The starting design is an 82-residue helical minibinder that rests its first two helices against a bacterial toxin of the RelE/ParE family, from a type II toxin-antitoxin system.

Target: MPETRVIFFQDDRGEVPVLKWLNKLLKQDRKGYANCIARIEQLAEYGFELRRPAADFLRDGIYELRAKHIRVQYRILYFFHGQNVVILAHAIIKEDNQVPEREIDLALTYKNLFILNSEVHTYIESEEETDEEN

Starting design: QISRAARRLRLLARLVQLMASHARKKGNEKAAEEVLEFFLEVAREELGPNFPEFQKELEKTSSPSEYMKVAEKFEKRFAASQ

Folding the sequences together gives this model.
């Protein structure tokens, strides 16, 4: 089965919300970070076939990726772009029984921006580290 | 089992490269180093007695962008042993 390409959404200011969130989590909760990374690896491996308890559909093409550590629950909201590409849009620590509507709406805003101009909203590696000029 | 661990490390190396690059773009070298240390911690846990050889191969590389290649070599090597 082909692996699913994981892309991180980049906003109009050049910020990468999910990466910023992950860097913060690494400093604050290394085990929670590890569990979130493991789930992202599973999403890269299984793509749209990933099911409960790891992932679930929310609405309007927005899915949630689920991770936890002890009593803390993490959610990374994502959407698909074609069959083999997934975009990680927004991440939260879940404090209620449901993901708040405002968080889903934010992910939807990012999805709509991505649809209008996916190239601008695709985070890519630093050119200095990965760019091999011919 | 070791083949699966190496495949996981190849996927993780890609994520680590993205995260470390992002941290460096923001001028946060400490965060980039922490991401790379996390990668090594996972590799040690996943590879067990095979970790020293893996680490030795990583040390031959000039940047984290080559880590996927090292993990890919390990994945192919152990997949062939079936």
């Amino acid at each position: 089965m082909p692996e699913t390409r994981v892309i991180f959404f980049q906003d109009d200011r050049g910020e990468v919300p999910v990466l910023k969130w992950l860097n913060k989590l690494l400093k604050q909760d290394r085990k929670g970070y590890a569990n979130c990374i493991a789930r992202i690896e599973q999403l890269a491996e299984y793509g749209f076939e990933l099911r409960r308890p790891a992932a679930d559909f929310l609405r309007d093409g927005i899915y949630e990726l689920r991770a936890k550590h002890i009593r803390v629950q993490y959610r990374i909201l994502y959407f698909f772009h074609g069959q083999n590409v997934v975009i990680l849009a927004h991440a939260i620590i879940k404090e209620d029984n449901q993901v708040p509507e405002r968080e889903i709406d934010l992910a939807l805003t990012y999805k709509n921006l991505f649809i209008l101009n996916s190239e601008v909203h695709t985070y890519i590696e630093s050119e200095e580290e990965t760019d091999e000029e011919n | 089992q070791i083949s699966r661990a190496a495949r996981r490390l190849r996927l993780l190396a890609r994520l680590v490269q993205l995260m470390a690059s992002h941290a460096r773009k923001k001028g946060n070298e400490k965060a980039a180093e922490e991401v790379l240390e996390f990668f090594l911690e996972v590799a040690r846990e996943e590879l067990g007695p095979n970790f020293p050889e893996f680490q030795k191969e990583l040390e031959k590389t000039s940047s984290p962008s080559e880590y996927m290649k090292v993990a890919e070599k390990f994945e192919k090597r152990f997949a062939a042993s079936q």

On binder helix 1, Leu15, Leu18, Met19 and His22 cover a largely nonpolar patch that includes the target's Phe8, Leu19, Ile40 and Tyr123. Helix 2 sets Phe38 against the target's Tyr33, and salt bridges ring the interface.

All structures and outcomes here are computed predictions, not measurements. Each candidate makes substitutions in the parent sequence, the best binder so far, and only an improvement is carried forward.

## Candidate 1: R7E, F38Y

Binder Arg7 grazes target Glu3 and Glu45, while Phe38 lies against target Tyr33, Ala34 and Ile37. How does R7E with F38Y fare against the parent sequence?

Prediction: It fares far worse. Glu7 makes no lasting contact, and Tyr38 loses target Ile37. An acid near acids and a hydroxyl on a nonpolar patch could each be costly.

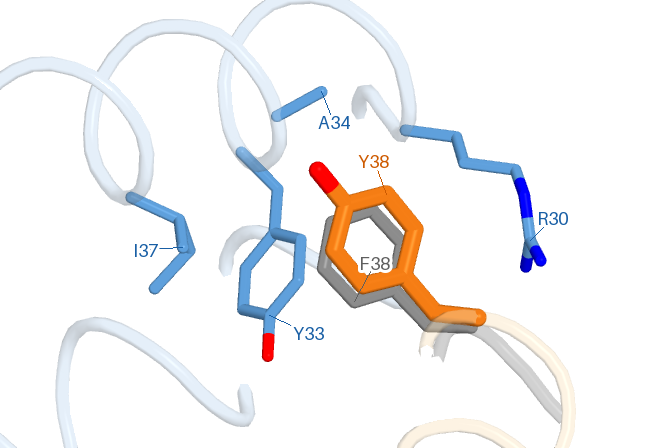
F38Y, with the old side chain gray, the new one orange, and target Arg30, Tyr33, Ala34 and Ile37 blue. Each close-up shows one of several predicted models, with close polar atoms joined by dashes; only those that persist from model to model count as bonds in the text.

## Candidate 2: R7Y, F38W

R7Y and F38W replace the same loosely engaged arginine and well-packed phenylalanine. Is the expected result a stronger binder, a weaker binder or no change?

Prediction: A weaker binder. Tyr7 meets target Glu3 and Trp38 adds target Leu26 and Arg30, but binder Met19 loses target Ile37. The larger ring may disturb neighboring packing even as it touches more.

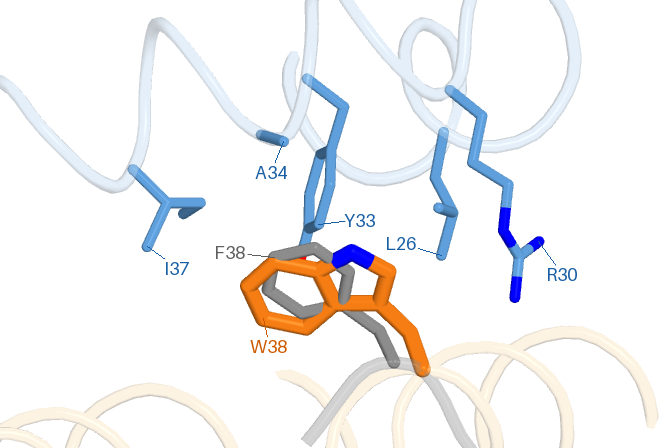
F38W beside target Leu26, Arg30, Tyr33, Ala34 and Ile37.

## Candidate 3: L18E, F38H, E41D

Binder Leu18 sits against target Phe8, Tyr123 and Glu125, Phe38 covers target Tyr33, and binder Glu41 pairs with target Arg30. Do L18E, F38H and E41D diminish predicted binding?

Prediction: Yes, greatly, and no reliable bound arrangement emerges. Making two hydrophobic contacts polar is a plausible cause, especially with a new acid near target Glu125.

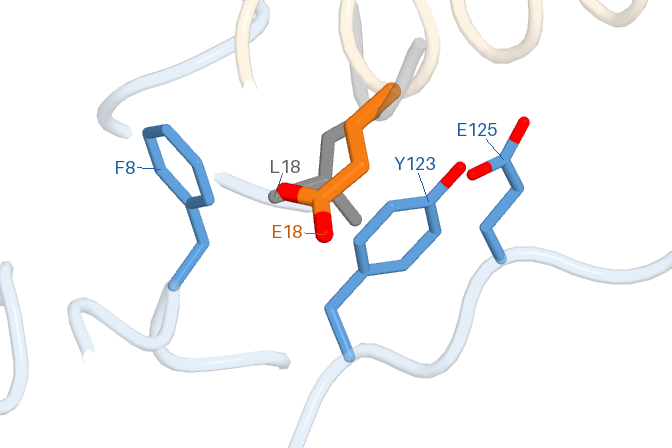
L18E with target Phe8, Tyr123 and Glu125.

## Candidate 4: R8L, V35W

Binder Arg8 forms a salt bridge with target Glu41, and Val35 brushes target Asn23, Leu26 and Tyr33. How does R8L with V35W compare?

Prediction: It fares far worse, leaving the binder's placement uncertain. Leucine cannot keep the salt bridge, and tryptophan may be too large for valine's space.

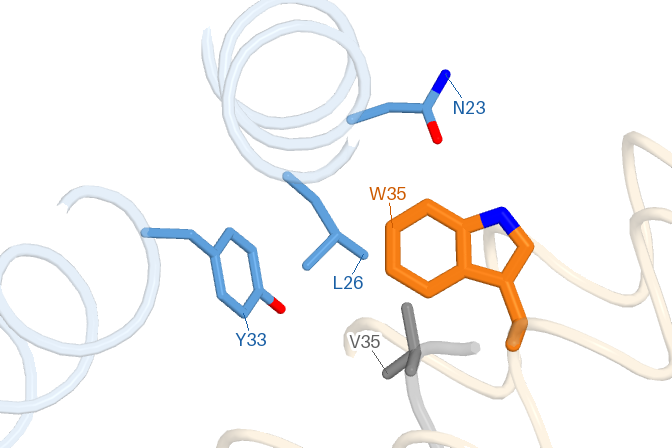
V35W near target Asn23, Leu26 and Tyr33.

## Candidate 5: Q17K, V35Y, E41D

Binder Gln17 touches target Glu125, Val35 lies loosely by target Asn23, and binder Glu41 bridges to target Arg30. Where do Q17K, V35Y and E41D belong: stronger, weaker or unchanged?

Prediction: Much weaker. Yet Lys17 adds target Glu128, Tyr35 hydrogen-bonds to target Asn23, and Asp41 keeps the bridge. These contacts do not explain the loss.

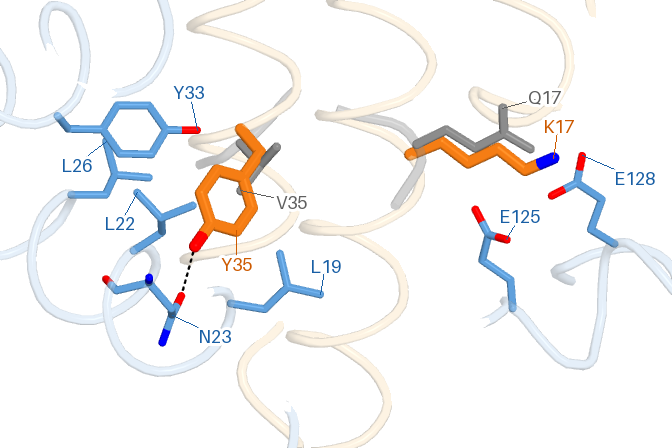
V35Y and Q17K with target Asn23, Leu26, Tyr33, Glu125 and Glu128.

## Candidate 6: H22Y, E34L, E72R

Binder His22 nestles among target Val16, Leu19 and Tyr123 and hydrogen-bonds to target Asn23. Binder Glu34 touches target Leu26, while Glu72 has no steady partner. Is modelled binding diminished by H22Y, E34L and E72R?

Prediction: No, it is enhanced, and all three are carried forward. Tyr22 trades the Asn23 bond for bonds to target Glu15 and the Val16 backbone, and reaches target Lys20. Leu34 offers target Leu26 a nonpolar partner. Either could help, but their effects are not separated.

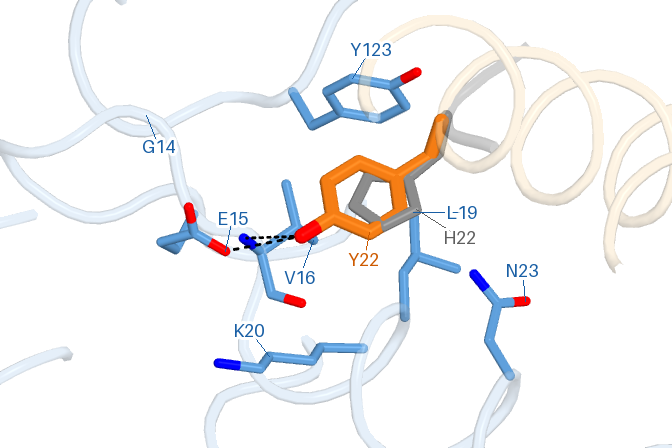
H22Y among target Glu15, Val16, Leu19, Lys20, Asn23 and Tyr123.

## Candidate 7: L11I, M19G

Binder Leu11 makes no consistent contact, whereas Met19 lies on target Leu19, Tyr33 and Ile37. How does L11I with M19G fare?

Prediction: It fares better and becomes the parent sequence. Ile11 meets target Glu3 and Glu41, while Gly19 only skims the surface. Binder Arg7 gains a salt bridge to target Glu45, and Phe38 reaches target Arg30. Removing methionine's bulk may let the helices settle differently, though isoleucine could also be responsible.

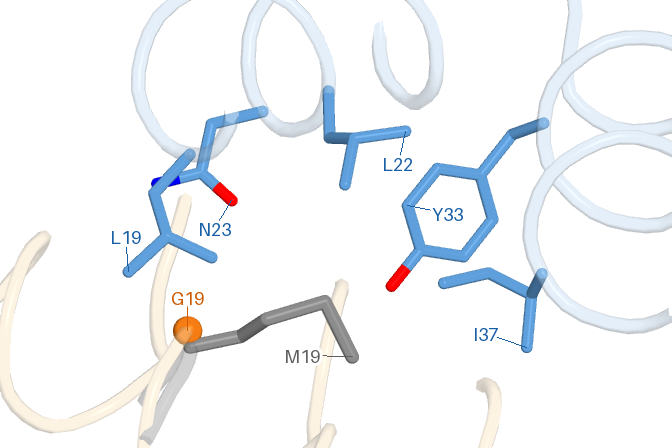
M19G facing target Leu19, Asn23, Tyr33 and Ile37.

## Candidate 8: Q17L, P52D, F74L

Binder Gln17 now hydrogen-bonds to target Glu125, while Pro52 and Phe74 lie outside the interface. Do Q17L, P52D and F74L make the binder stronger, weaker or no different?

Prediction: Weaker. Leu17 still touches target Glu125 but cannot make that hydrogen bond. This could matter, or the other substitutions could unsettle the binder's own fold.

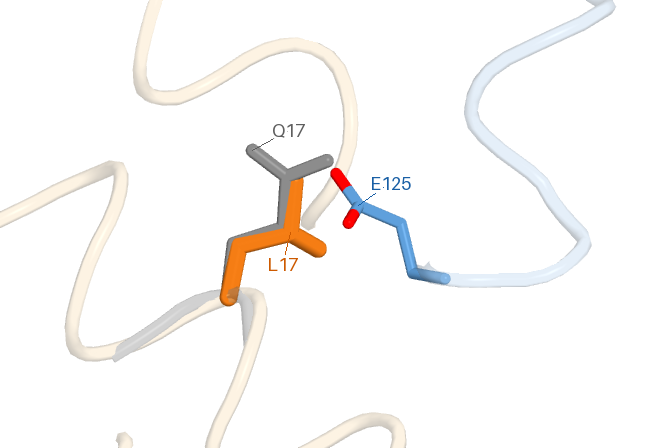
Q17L next to target Glu125.

## Candidate 9: A23K, L34Y

Binder Ala23 just reaches target Asn23, and Leu34 rests on target Leu26. Do A23K and L34Y reduce expected binding?

Prediction: Yes, sharply, with no dependable docking. Both side chains grow, so crowding against the target helix is a reasonable suspicion.

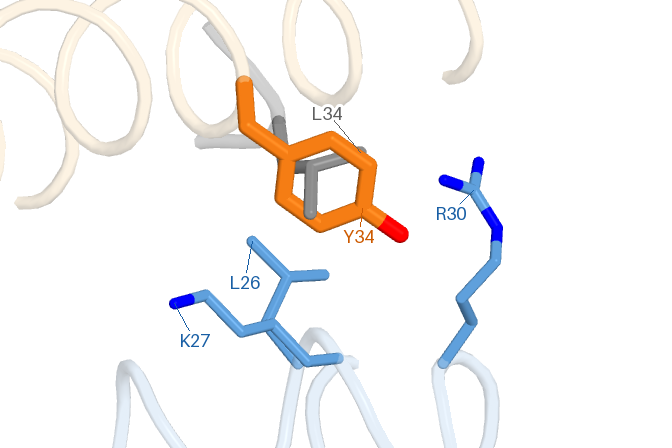
L34Y beside target Leu26, Lys27 and Arg30.

## Candidate 10: I2L, L18N, A31M

Binder Ile2 stays clear of the target, Leu18 contacts target Phe8, Tyr123 and Glu125, and Ala31 grazes target Asn23. How do I2L, L18N and A31M fare together?

Prediction: They fare better, and all join the parent sequence. Asn18 sits against target Phe8 and Leu19, and Met31 extends across target Asn23 and Lys27. Binder Lys25 regains a bond to the target's Ile124 backbone, while Tyr22 loses its bond to target Val16. Methionine's reach may usefully widen the interface, although no candidate tests it alone.

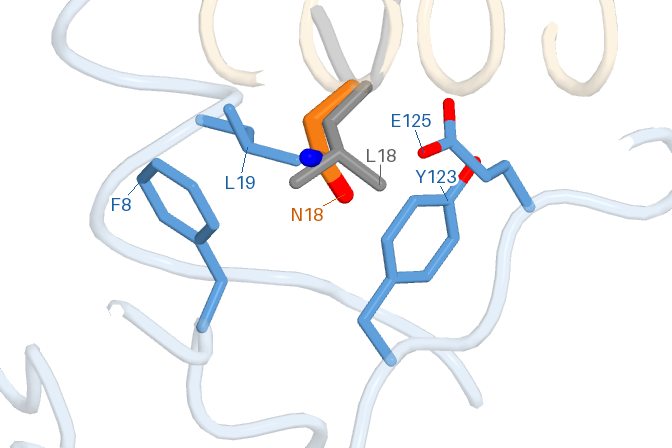
L18N with target Phe8, Leu19, Tyr123 and Glu125.

## Candidate 11: R8Y, I11Y, Y22T

Binder Arg8 and Ile11 both touch target Glu41, and Tyr22 fills the site around target Val16 and Tyr123. Should R8Y, I11Y and Y22T be sorted as stronger, weaker or unchanged?

Prediction: Much weaker, and the complex cannot be modelled with confidence. Threonine is probably too short to replace the ring, and losing arginine's charge may compound the damage.

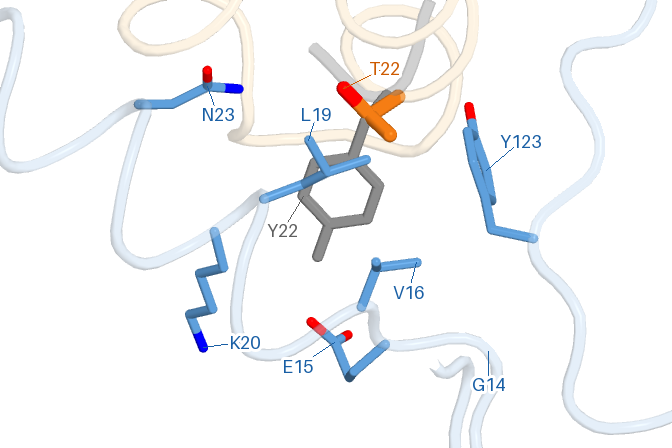
Y22T, laid onto the parent's pose, near target Glu15, Val16, Leu19, Lys20 and Tyr123.

## Candidate 12: K25G, K26E, E41I

Binder Lys25 bonds to the target's Ile124 backbone, while binder Lys26 and Glu41 pair with target Glu15 and Arg30, respectively. Is predicted binding diminished by K25G, K26E and E41I?

Prediction: Yes, severely, and the binder finds no convincing position. None of the new side chains can make those polar links, and Glu26 may repel target Glu15.

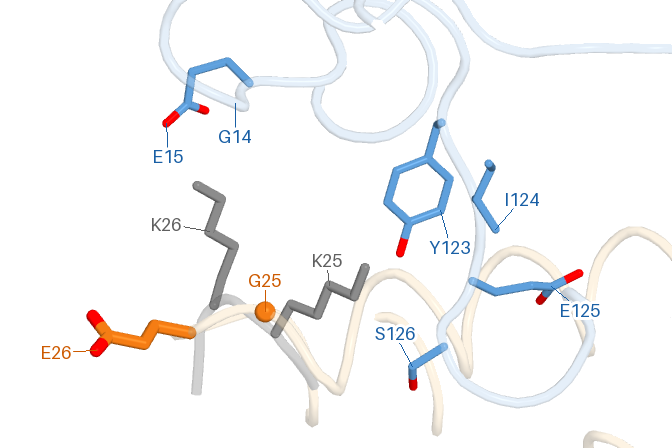
K25G and K26E, laid onto the parent's pose, with target Glu15, Tyr123 and Ile124.

## Candidate 13: N18W, Y22H, E41Q

Binder Asn18 touches target Phe8 and Leu19, Tyr22 bonds to target Glu15, and binder Glu41 pairs with target Arg30. How does the N18W, Y22H, E41Q candidate compare?

Prediction: It fares far worse. Trp18 spreads over more surface, but His22 retains only target Val16 and Leu19, and Gln41 reduces the salt bridge to a hydrogen bond. Binder Ser21 also loses its bond to target Tyr123. These losses likely outweigh any added packing.

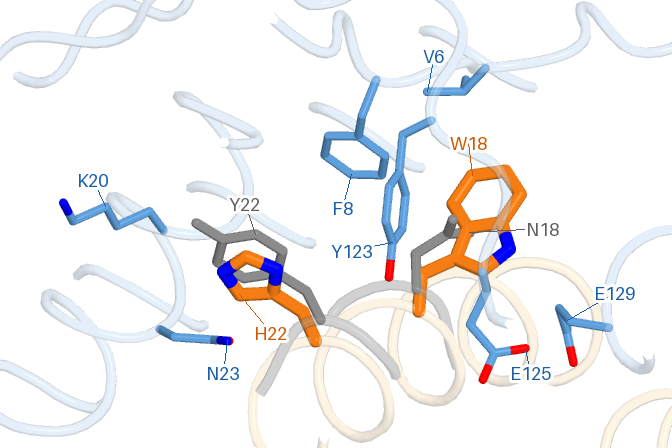
Y22H and N18W with target Val6, Phe8, Lys20, Tyr123 and Glu125.

## Candidate 14: E41D, E46R

Binder Glu41 bridges to target Arg30, while Glu46 has no regular partner. Is E41D with E46R expected to be stronger, weaker or unchanged?

Prediction: Essentially unchanged, so the parent sequence stays. Asp41 keeps the bridge, and binder Arg46 and Arg8 form new ones with target Glu41 and Glu45, respectively. Such pairs may add little when water competes for them. E41D now seems an unlikely main cause of the losses in candidates 3 and 5.

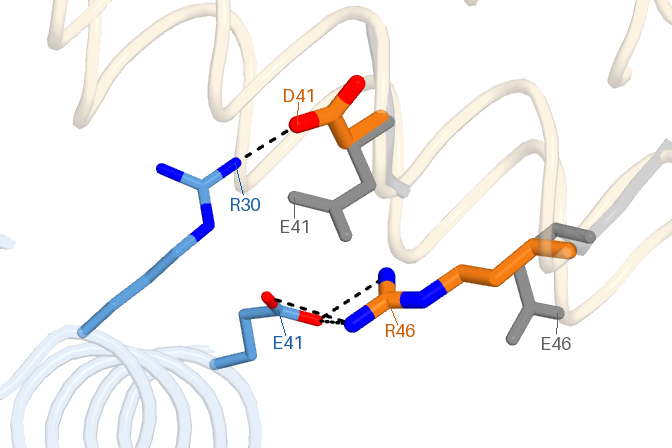
Binder substitutions E41D and E46R with target Arg30 and Glu41.

## Candidate 15: L15A, Q17E, A23Q

Binder Leu15 fits against target Val6, Phe8 and Ile40, Gln17 meets target Glu125, and Ala23 brushes target Asn23. Do L15A, Q17E and A23Q diminish computed binding?

Prediction: Yes, by a wide margin, with no trustworthy bound structure. Alanine probably leaves a hydrophobic gap, and Glu17 would face a like charge.

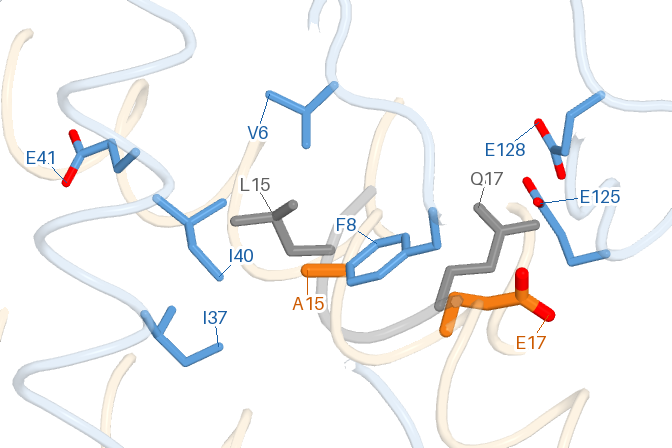
L15A and Q17E with target Val6, Phe8, Ile40 and Glu125.

## Candidate 16: N18Y, K25L, L34V

Binder Asn18 contacts target Phe8 and Leu19, Lys25 holds the target's Ile124 backbone, and Leu34 meets target Leu26. How do N18Y, K25L and L34V fare?

Prediction: About equally, and they are not kept. Tyr18 adds target Tyr123 and Glu125, Leu25 loses the backbone bond, and Val34 still reaches target Leu26. Gains and losses may cancel, or these positions may simply be tolerant.

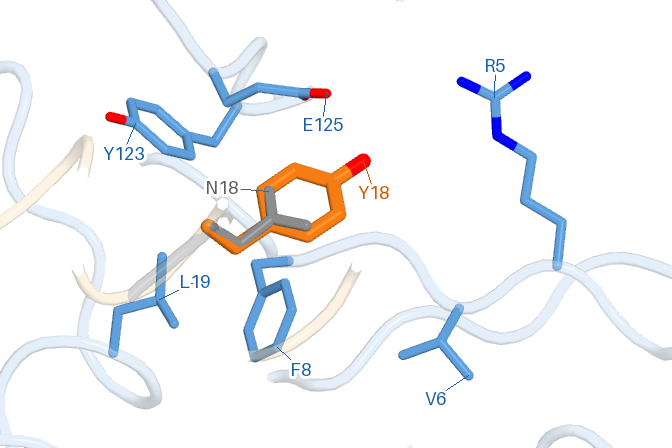
N18Y among target Phe8, Leu19, Tyr123 and Glu125.

## Candidate 17: R8I, L15I, L34V

Binder Arg8 pairs with target Glu41, Leu15 covers target Val6, Phe8 and Ile40, and Leu34 touches target Leu26. Do R8I, L15I and L34V give stronger, weaker or unchanged binding?

Prediction: Much weaker, with the binding mode unresolved. L34V is tolerated in candidate 16, so suspicion falls on the lost salt bridge and on isoleucine's branching near the backbone, which may fit poorly at position 15.

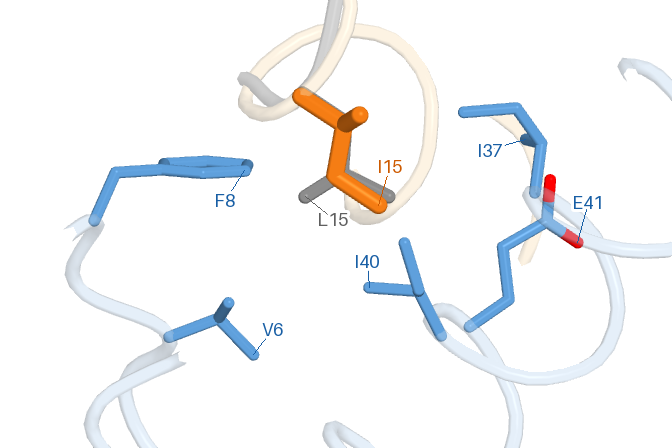
L15I, laid onto the parent's pose, with target Val6, Phe8, Ile37 and Ile40.

## Candidate 18: S3P, Q17L

Binder Ser3 makes no lasting contact, and Gln17 rests against target Glu125. Is predicted binding diminished by S3P and Q17L?

Prediction: No, it is about the same, and the parent sequence stays. Pro3 remains off the interface, and Leu17 keeps the contact with target Glu125. This hints that P52D or F74L hurts candidate 8, although that candidate has a different parent.

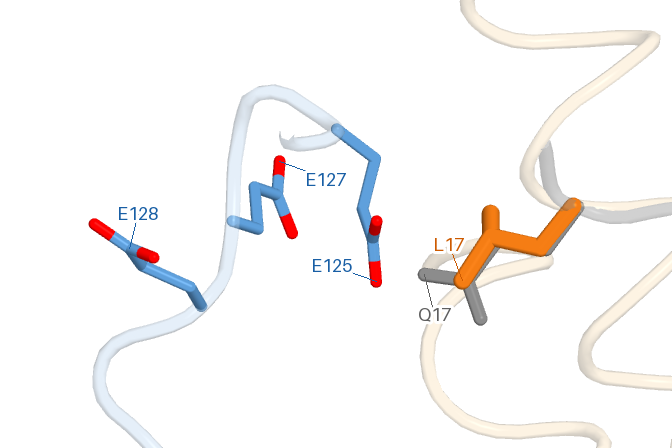
Q17L near target Glu125, Glu127 and Glu128.

## What this target wants

The best design combines candidates 6, 7 and 10, carrying I2L, L11I, L18N, M19G, H22Y, A31M, E34L and E72R. It is predicted to bind far better than the starting design, with a confidently modelled interface.

Final design: QLSRAARRLRILARLVQNGASYARKKGNEKMAELVLEFFLEVAREELGPNFPEFQKELEKTSSPSEYMKVARKFEKRFAASQ

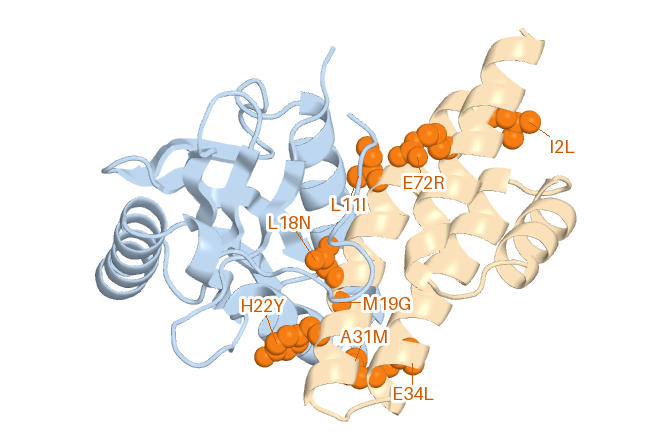
The final complex, with the target pale blue, the binder pale orange and side chains that differ from the start as orange spheres.

Because substitutions come in groups, preferences at single positions are inferences. The predictions favor three packing anchors on the binder: Leu15 against target Val6, Phe8 and Ile40, Phe38 against target Tyr33 and Ala34, and Tyr22, whose ring lies by target Val16 and Tyr123 while its hydroxyl reaches Glu15. Nearby, they favor a tiny residue at binder position 19, methionine at 31 and a modest aliphatic side chain at 34.

Around the rim, they favor complementary charges: binder Arg7, Arg8, Arg10 and Lys26 facing target Glu45, Glu41, Glu3 and Glu15, respectively, and an acid at binder position 41 facing target Arg30. Binder positions 17 and 18 accept both polar and nonpolar residues.

The predictions disfavor combinations that put acids at binder positions 7, 17, 18 or 26, remove Arg8, alter the anchors, or add bulk at 23 or 35. Extra contacts from a large aromatic ring are no guarantee of better predicted binding.